An exposed β-strand poses a particular chemical problem: its backbone needs precisely aligned hydrogen-bond partners, while the side chains along it, some greasy and some charged, need suitable neighbours too. The target here, a bacterial DUF2442 domain-containing protein, offered such a strand.

Target sequence: MSTLRIEQSEARAQHVKVTADTLTVDLTDGRTISVPLAWFPRLLHGSVSERSNWRFIARGEGIHWTNLDEDISVEGLLHGQQSRESHASLERWLKNRQRKKSSHDKTPNRGLQPTLCTQKTRARRG

Starting minibinder, 63 residues: SPKNEPSVRVEKTKDSIILRFYRGDRPMVTITVKKDAPGAEEMILNMLLAGKEFTIDIRELLQ

This is the structural model for those sequences.
């Protein structure tokens, strides 16, 4: 008899919830992980819709937030790993994000940027 | 307690065991394990052993 319990040796994310102060991830092995949201400054600075705009990667071994361009691994969470992004990198990201919002407002003729932002925000509202 | 001393606090609910990991007084990771999860005892033991400071009979926590 050769029986393997492979599922118990590999944990994957199956549900993600982001609140104002907490990232919570349900795992396939029956664990739930909660960490302070401040561990991931891009999520902390994200809007409600941007925080909700995530998908699983690597079959649930990681989570990707599309508009925030943030990846978080289940293994990293289990080992207590926070964001490793430098302060300088975060500041550049914040500055670029503000410029894009200003440029989007300044170029209504292109339409595509406002439409994409509006459509994306509307689609991720729920 | 020292400002960065690692510790874990264990709570038992009807359906789960909650492990709250701290550095000093700062809450870090919280892990909730359903008592009926496959391998729950082993998972809890491994997490507590990583902390090194607990000798707990995990089987009693899972009842």
């Amino acid at each position: 008899m050769s029986t393997l319990r492979i599922e118990q040796s590999e944990a994957r994310a199956q549900h993600v919830k982001v609140t104002a102060d907490t990232l919570t991830v349900d795992l396939t092995d029956g664990r739930t992980i909660s960490v302070p949201l401040a561990w991931f400054p891009r999520l902390l600075h994200g809007s409600v819709s941007e925080r909700s705009n995530w998908r699983f990667i690597a079959r649930g071994e990681g989570i990707h937030w599309t508009n925030l361009d943030e990846d978080i691994s289940v293994e990293g969470l289990l080992h207590g790993q926070q964001s490793r992004e430098s302060h300088a990198s975060l500041e550049r990201w914040l500055k670029n994000r503000q410029r894009k919002k200003s440029s989007h407002d300044k170029t209504p003729n292109r339409g595509l940027q406002p439409t994409l932002c509006t459509q994306k925000t509307r689609a991720r509202r729920g | 307690s020292p400002k960065n001393e690692p510790s874990v606090r264990v709570e038992k609910t009807k359906d789960s065991i909650i492990l709250r990991f701290y550095r000093g007084d700062r809450p870090m990771v919280t892990i909730t394990v359903k008592k009926d999860a496959p391998g729950a005892e082993e998972m809890i033991l491994n997490m507590l052993l990583a902390g090194k400071e607990f000798t707990i009979d995990i089987r009693e926590l899972l009842q």

All structures and outcomes were computed rather than measured, with each effect judged by comparing the scores of predicted interfaces.

Initially, the binder's third strand paired with the target's, binder T30, T32 and K34 making backbone hydrogen bonds to target S34, T32 and G30, respectively. Binder M28 and V29 lay against target W39, while binder I31, V33, M43 and M47 gathered around target R31. Each variant was built from and compared with the best design so far, called the working design.

## Variant 1: T30Y, A37Y

Binder T30 paired with target S34, and loop residue A37 grazed target D29 and G30. With tyrosine at both positions, the design ranked far worse. Y30 kept the backbone bond, while Y37 rested on target D29 and G30 and hydrogen-bonded to the backbone of target T28. These contacts did not explain the loss.

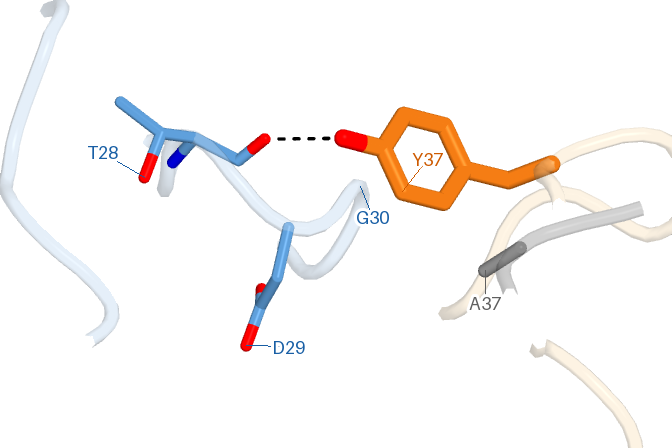
A37Y beside target T28, D29 and G30, with the old side chain gray, the new one orange and target residues blue. Throughout, dashed lines are the polar contacts of just the one model drawn; the text follows the consensus of the predictions, so the two can differ.

## Variant 2: L48N

L48, on the binder's fourth strand, had no lasting hold on the target. Asparagine there was predicted to diminish binding greatly. N48 made a backbone-to-backbone bond with target H79, and the binder shifted: V29 and I31 reached target I33, and M47 left target R31 for H79. An added hydrogen bond was evidently not enough.

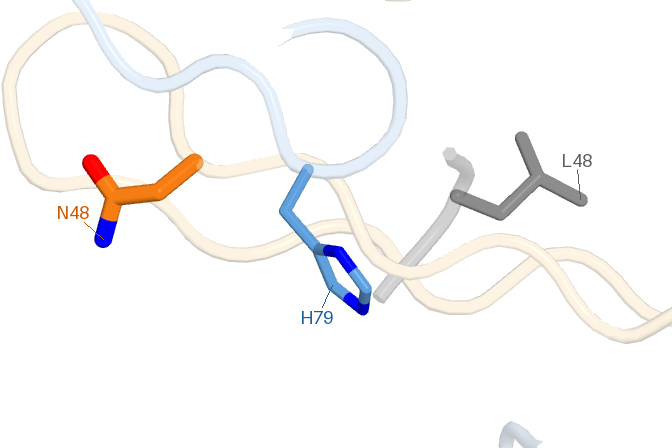
L48N near target H79, with the old binder laid onto the new pose.

## Variant 3: M28T, I31L, G39S

Binder M28 touched target W39 and binder I31 touched target R31, while loop residue G39 had no regular partner. The variant was a much poorer predicted binder. T28 and L31 kept those contacts, with L31 adding target I33, but binder V29 slid from target V35 to I33. Altered side-chain shapes may have disturbed the strand's fit.

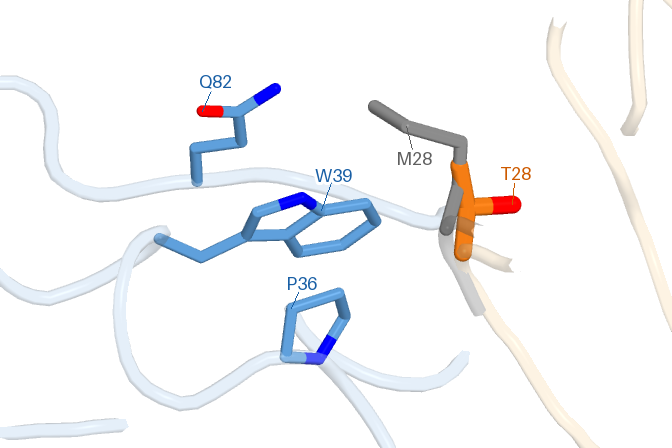
M28T beside target P36, W39 and Q82.

## Variant 4: A37H, P38Y

Of these binder loop residues, only A37 brushed the target, at D29 and G30. The aromatic pair was inferior by the score. H37 packed against both and hydrogen-bonded to the backbone of target D29, while Y38 found no partner. Once again, more contact at position 37 came without a net benefit.

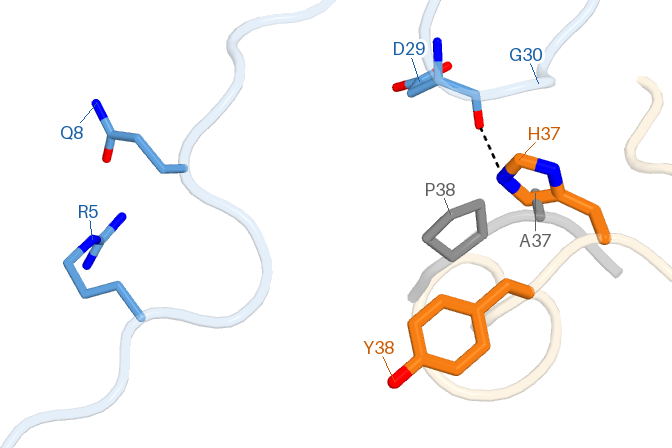
A37H and P38Y with target R5, Q8, D29 and G30.

## Variant 5: M28Q, T32W, K34I

All three mutations fell on the binder's pairing strand, where M28 met target W39, and T32 and K34 bonded to target T32 and G30. This variant ranked far worse, and it could not be placed reliably on the target. Backbone bonds do not require a specific side chain, but bulky tryptophan may have obstructed pairing; the other mutations could equally have contributed.

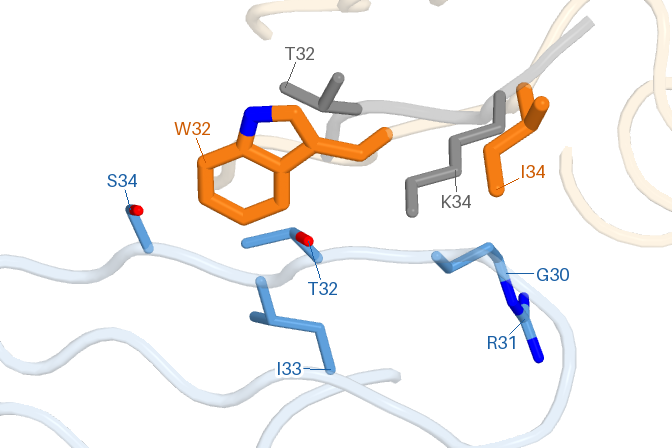
T32W and K34I along target G30 to S34, with the variant laid onto the earlier pose.

## Variant 6: E5R, G39N, L48N

None of the binder's loop residues E5 and G39 or strand residue L48 steadily touched the target. Together, the mutations were predicted to boost binding, and this became the working design.

The binder shifted much as in variant 2. N48 bonded to the backbone of target H79, V29 and I31 gained target I33, and M47 moved onto target H79. Binder I31 and M47 left target R31, and binder M28 released target W39. Since L48N alone had fared badly, R5, N39 or both apparently made the difference, perhaps through loop conformation, as neither held the target.

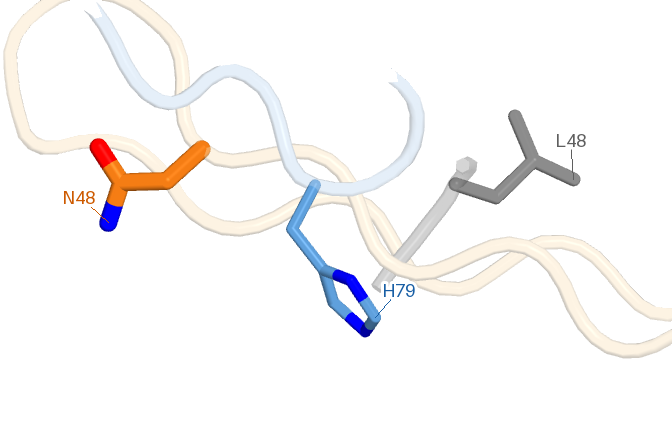
L48N and target H79, with the old binder superimposed on the new pose.

## Variant 7: R5E, V10I, R26K

Binder R5, first-strand V10 and third-strand R26 all lacked stable target contacts. The variant was predicted to bind far more weakly. The replacements made no contacts either, yet binder V29 and I31 lost target I33, M47 lost target G80, and M28 returned to target W39. The charge reversal may have mattered, but it was not tested alone.

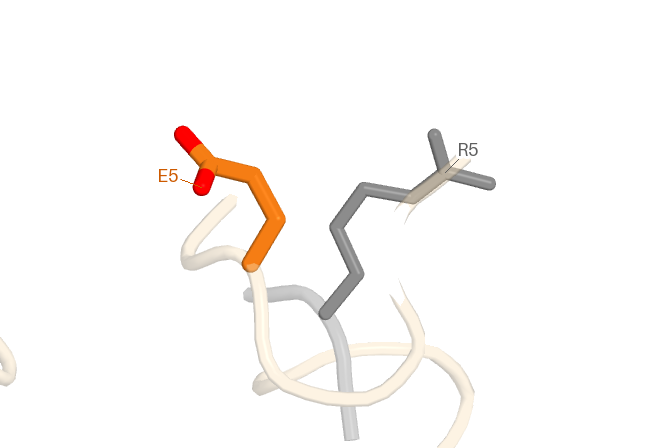
R5E, with no target residue close enough to draw.

## Variant 8: P6A

P6, on the binder's first strand, had no steady target partner. Alanine there was far inferior by the score. It too stayed out of contact, although binder M28 regained target W39. Proline restricts backbone rotation, so its removal may have loosened a useful conformation.

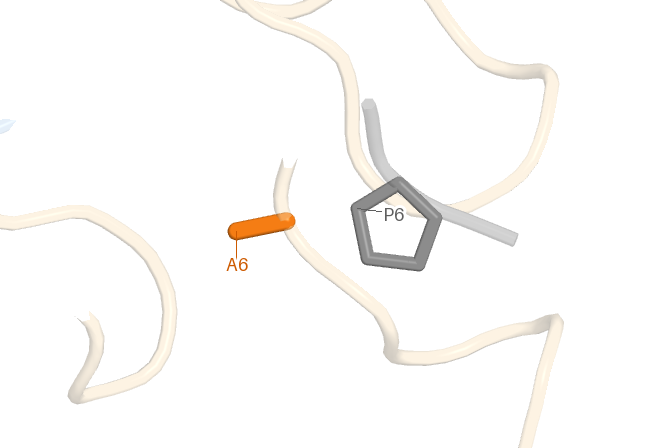
P6A, with no target residue in drawing range.

## Variant 9: A37L, N46M

Binder A37 grazed target D29, and fourth-strand N46 skimmed target L78 and H79. The hydrophobic replacements ranked far worse. L37 leaned on target D29 and G30, M46 brushed only target L78, and binder M28 again met target W39. This polar target turn may be a poor place for bulk, though N46M confounded the test.

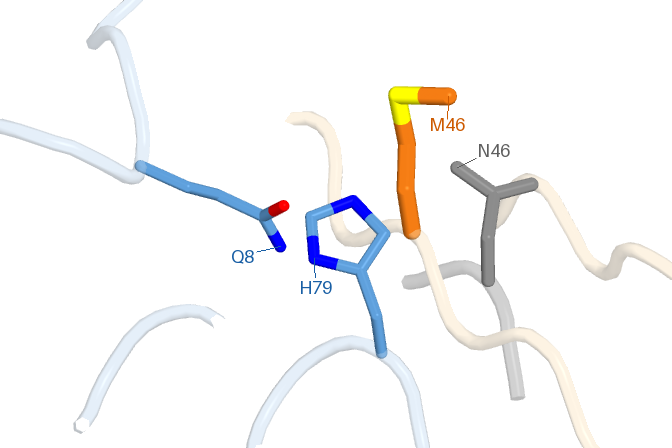
N46M near target Q8 and H79.

## Variant 10: A40V

A40 sat in a binder loop without persistent target contact. Valine gave a better predicted binder and was carried forward. It added no target contact, so its branched side chain may instead have steadied the binder's own packing.

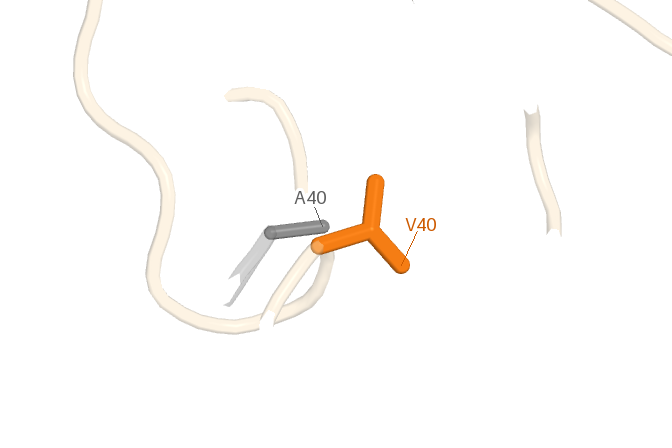
A40V, with no target residue near enough to show.

## Variant 11: S16R, E41S, K52E

Binder S16 (second strand), E41 (loop) and K52 (fifth strand) did not engage the target. Redistributing their charges was predicted to diminish binding. The new residues also stayed off the target, leaving the result unexplained.

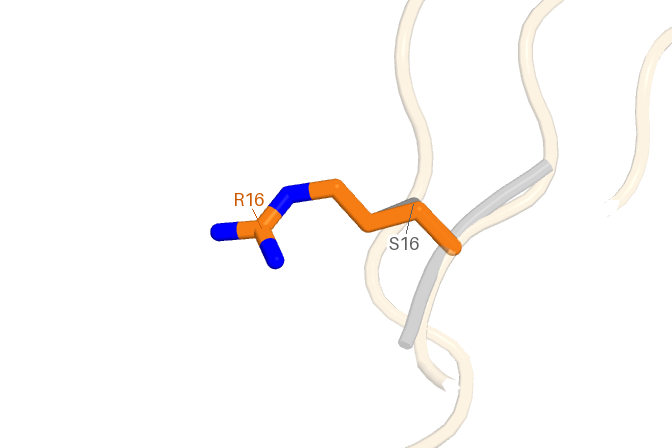
S16R, with no target residue close enough to appear.

## Variant 12: P27L, L45H, N48L

On the binder's fourth strand, L45 lay against target R31 and N48 bonded to target H79; third-strand P27 had no partner. The variant was a far poorer predicted binder. Both contacts vanished, and the binder slipped toward its starting arrangement, with V29 and I31 leaving target I33 and M47 trading target L78 for R31. Losing the fourth strand's anchors was a plausible cause.

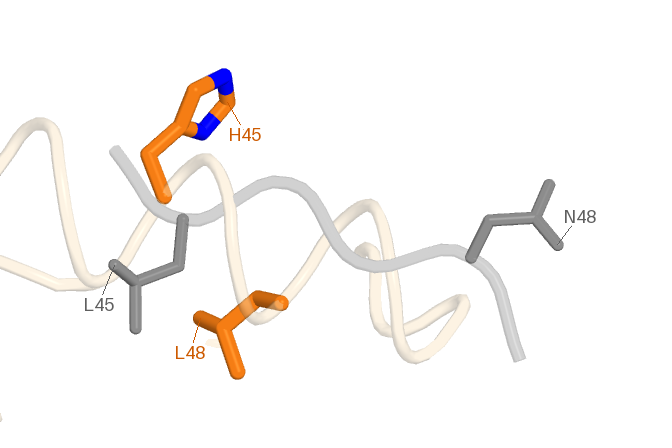
N48L and L45H, with the old binder laid onto the new pose and no target residue in range.

## Variant 13: N39L

Binder loop residue N39 lightly touched target E7 and Q8. Leucine alone made the design rank far worse. L39 lost even that faint contact. Because the two side chains are similar in size, asparagine's polarity or its tolerance of unusual loop angles probably mattered.

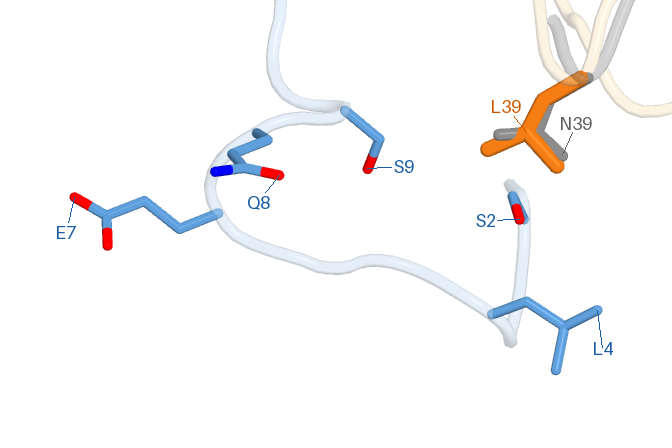
N39L with target S2, L4, E7, Q8 and S9.

## Variant 14: L19V, D57P

Neither L19, on the binder's second strand, nor D57, on its fifth, held the target. The pair proved superior by the score and entered the working design. V19 and P57 made no steady contact, but binder I31 regained target R31 while keeping target I33. A subtle adjustment of the binder's sheet could have been responsible, through either mutation or both.

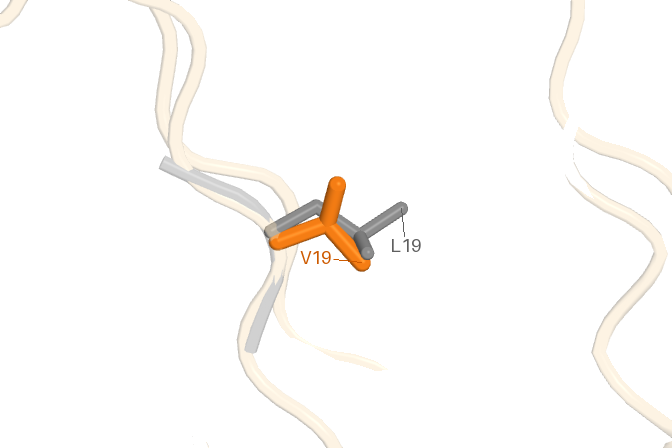
L19V, with no target residue near enough to draw.

## Variant 15: V29M, N48L

Binder V29 nestled among target I33, V35 and W39, while N48 bonded to target H79. This variant was predicted to bind much more weakly. M29 exchanged target W39 for G80, and L48 lost the bond. As the binder shifted, K34 also lost its bond to target G30, and L45 and M47 left target R31 and L78. Both variants restoring L48 lost the H79 bond, suggesting that asparagine helped position the backbone.

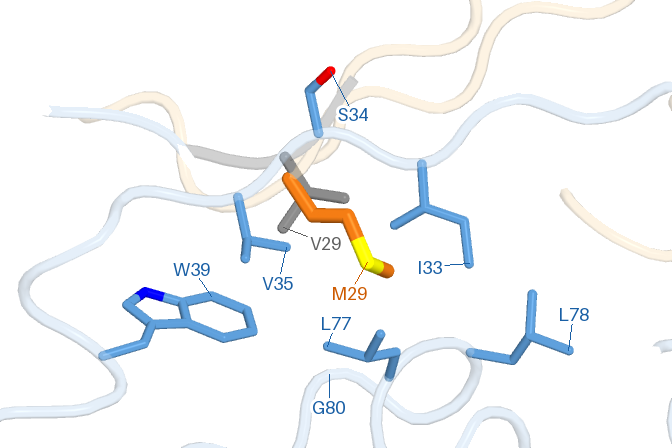
V29M among target I33, V35, W39, L78 and G80.

## Variant 16: N39Q, M47A

Binder M47 covered target L78, H79 and G80, whereas N39 now had no consistent partner. The variant was far inferior by the score. Q39 remained free, A47 met target I6, and the displaced binder lost its backbone bonds to target G30 and H79. Alanine probably could not replace methionine's long, flexible side chain, although position 39 had also proved sensitive.

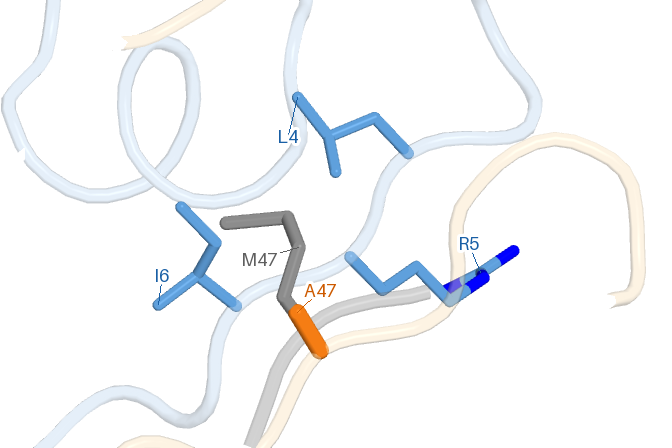
M47A near target L4, R5 and I6, with the old binder laid onto the new pose.

## Variant 17: I31V, A37Y, L49R

Binder I31 touched target R31 and I33, A37 grazed target D29 and G30, and fourth-strand L49 rested on target W39. The combination ranked far worse. V31 kept its partners, Y37 pressed against the target turn, and R49 retained target W39 while bonding to the backbone of target G80. However, the binder shifted and N48 lost its bond to target H79, which may have outweighed the gains.

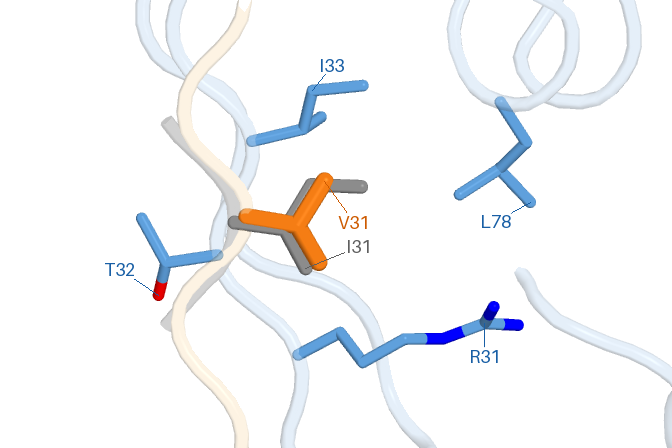
I31V beside target R31, T32, I33 and L78.

## What the predictions favored

Variant 14 was the best design overall and ranked far better than the start. It carried E5R, L19V, G39N, A40V, L48N and D57P.

Final sequence: SPKNRPSVRVEKTKDSIIVRFYRGDRPMVTITVKKDAPNVEEMILNMNLAGKEFTIPIRELLQ

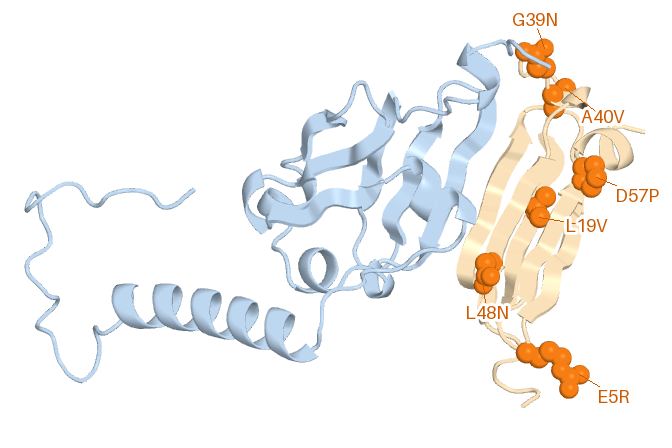
The final complex, with the target pale blue, the binder pale orange and side chains that differ from the start as orange spheres.

In this confidently modelled interface, binder T30, T32 and K34 paired through their backbones with target S34, T32 and G30. Around them, the predictions favored aliphatic and methionine side chains: compact V29 against target I33, V35 and W39, L49 on target W39, and a long M47 across target L78 to G80. Binder I31, V33, M43 and L45 surrounded target R31, whose hydrocarbon stem can accept such packing, with I31 also reaching target I33.

Binder N48 supplied a backbone bond to target H79, but was favored only once R5 and N39 accompanied it. The predictions also preferred proline at binder position 6, asparagine over leucine at 39 and valine at 40, probably for indirect support. They disfavored variants that enlarged binder A37, substituted the pairing strand, shortened M47 or reversed L48N, although each of those changes came with other mutations. Extra contacts alone were a poor guide to predicted binding.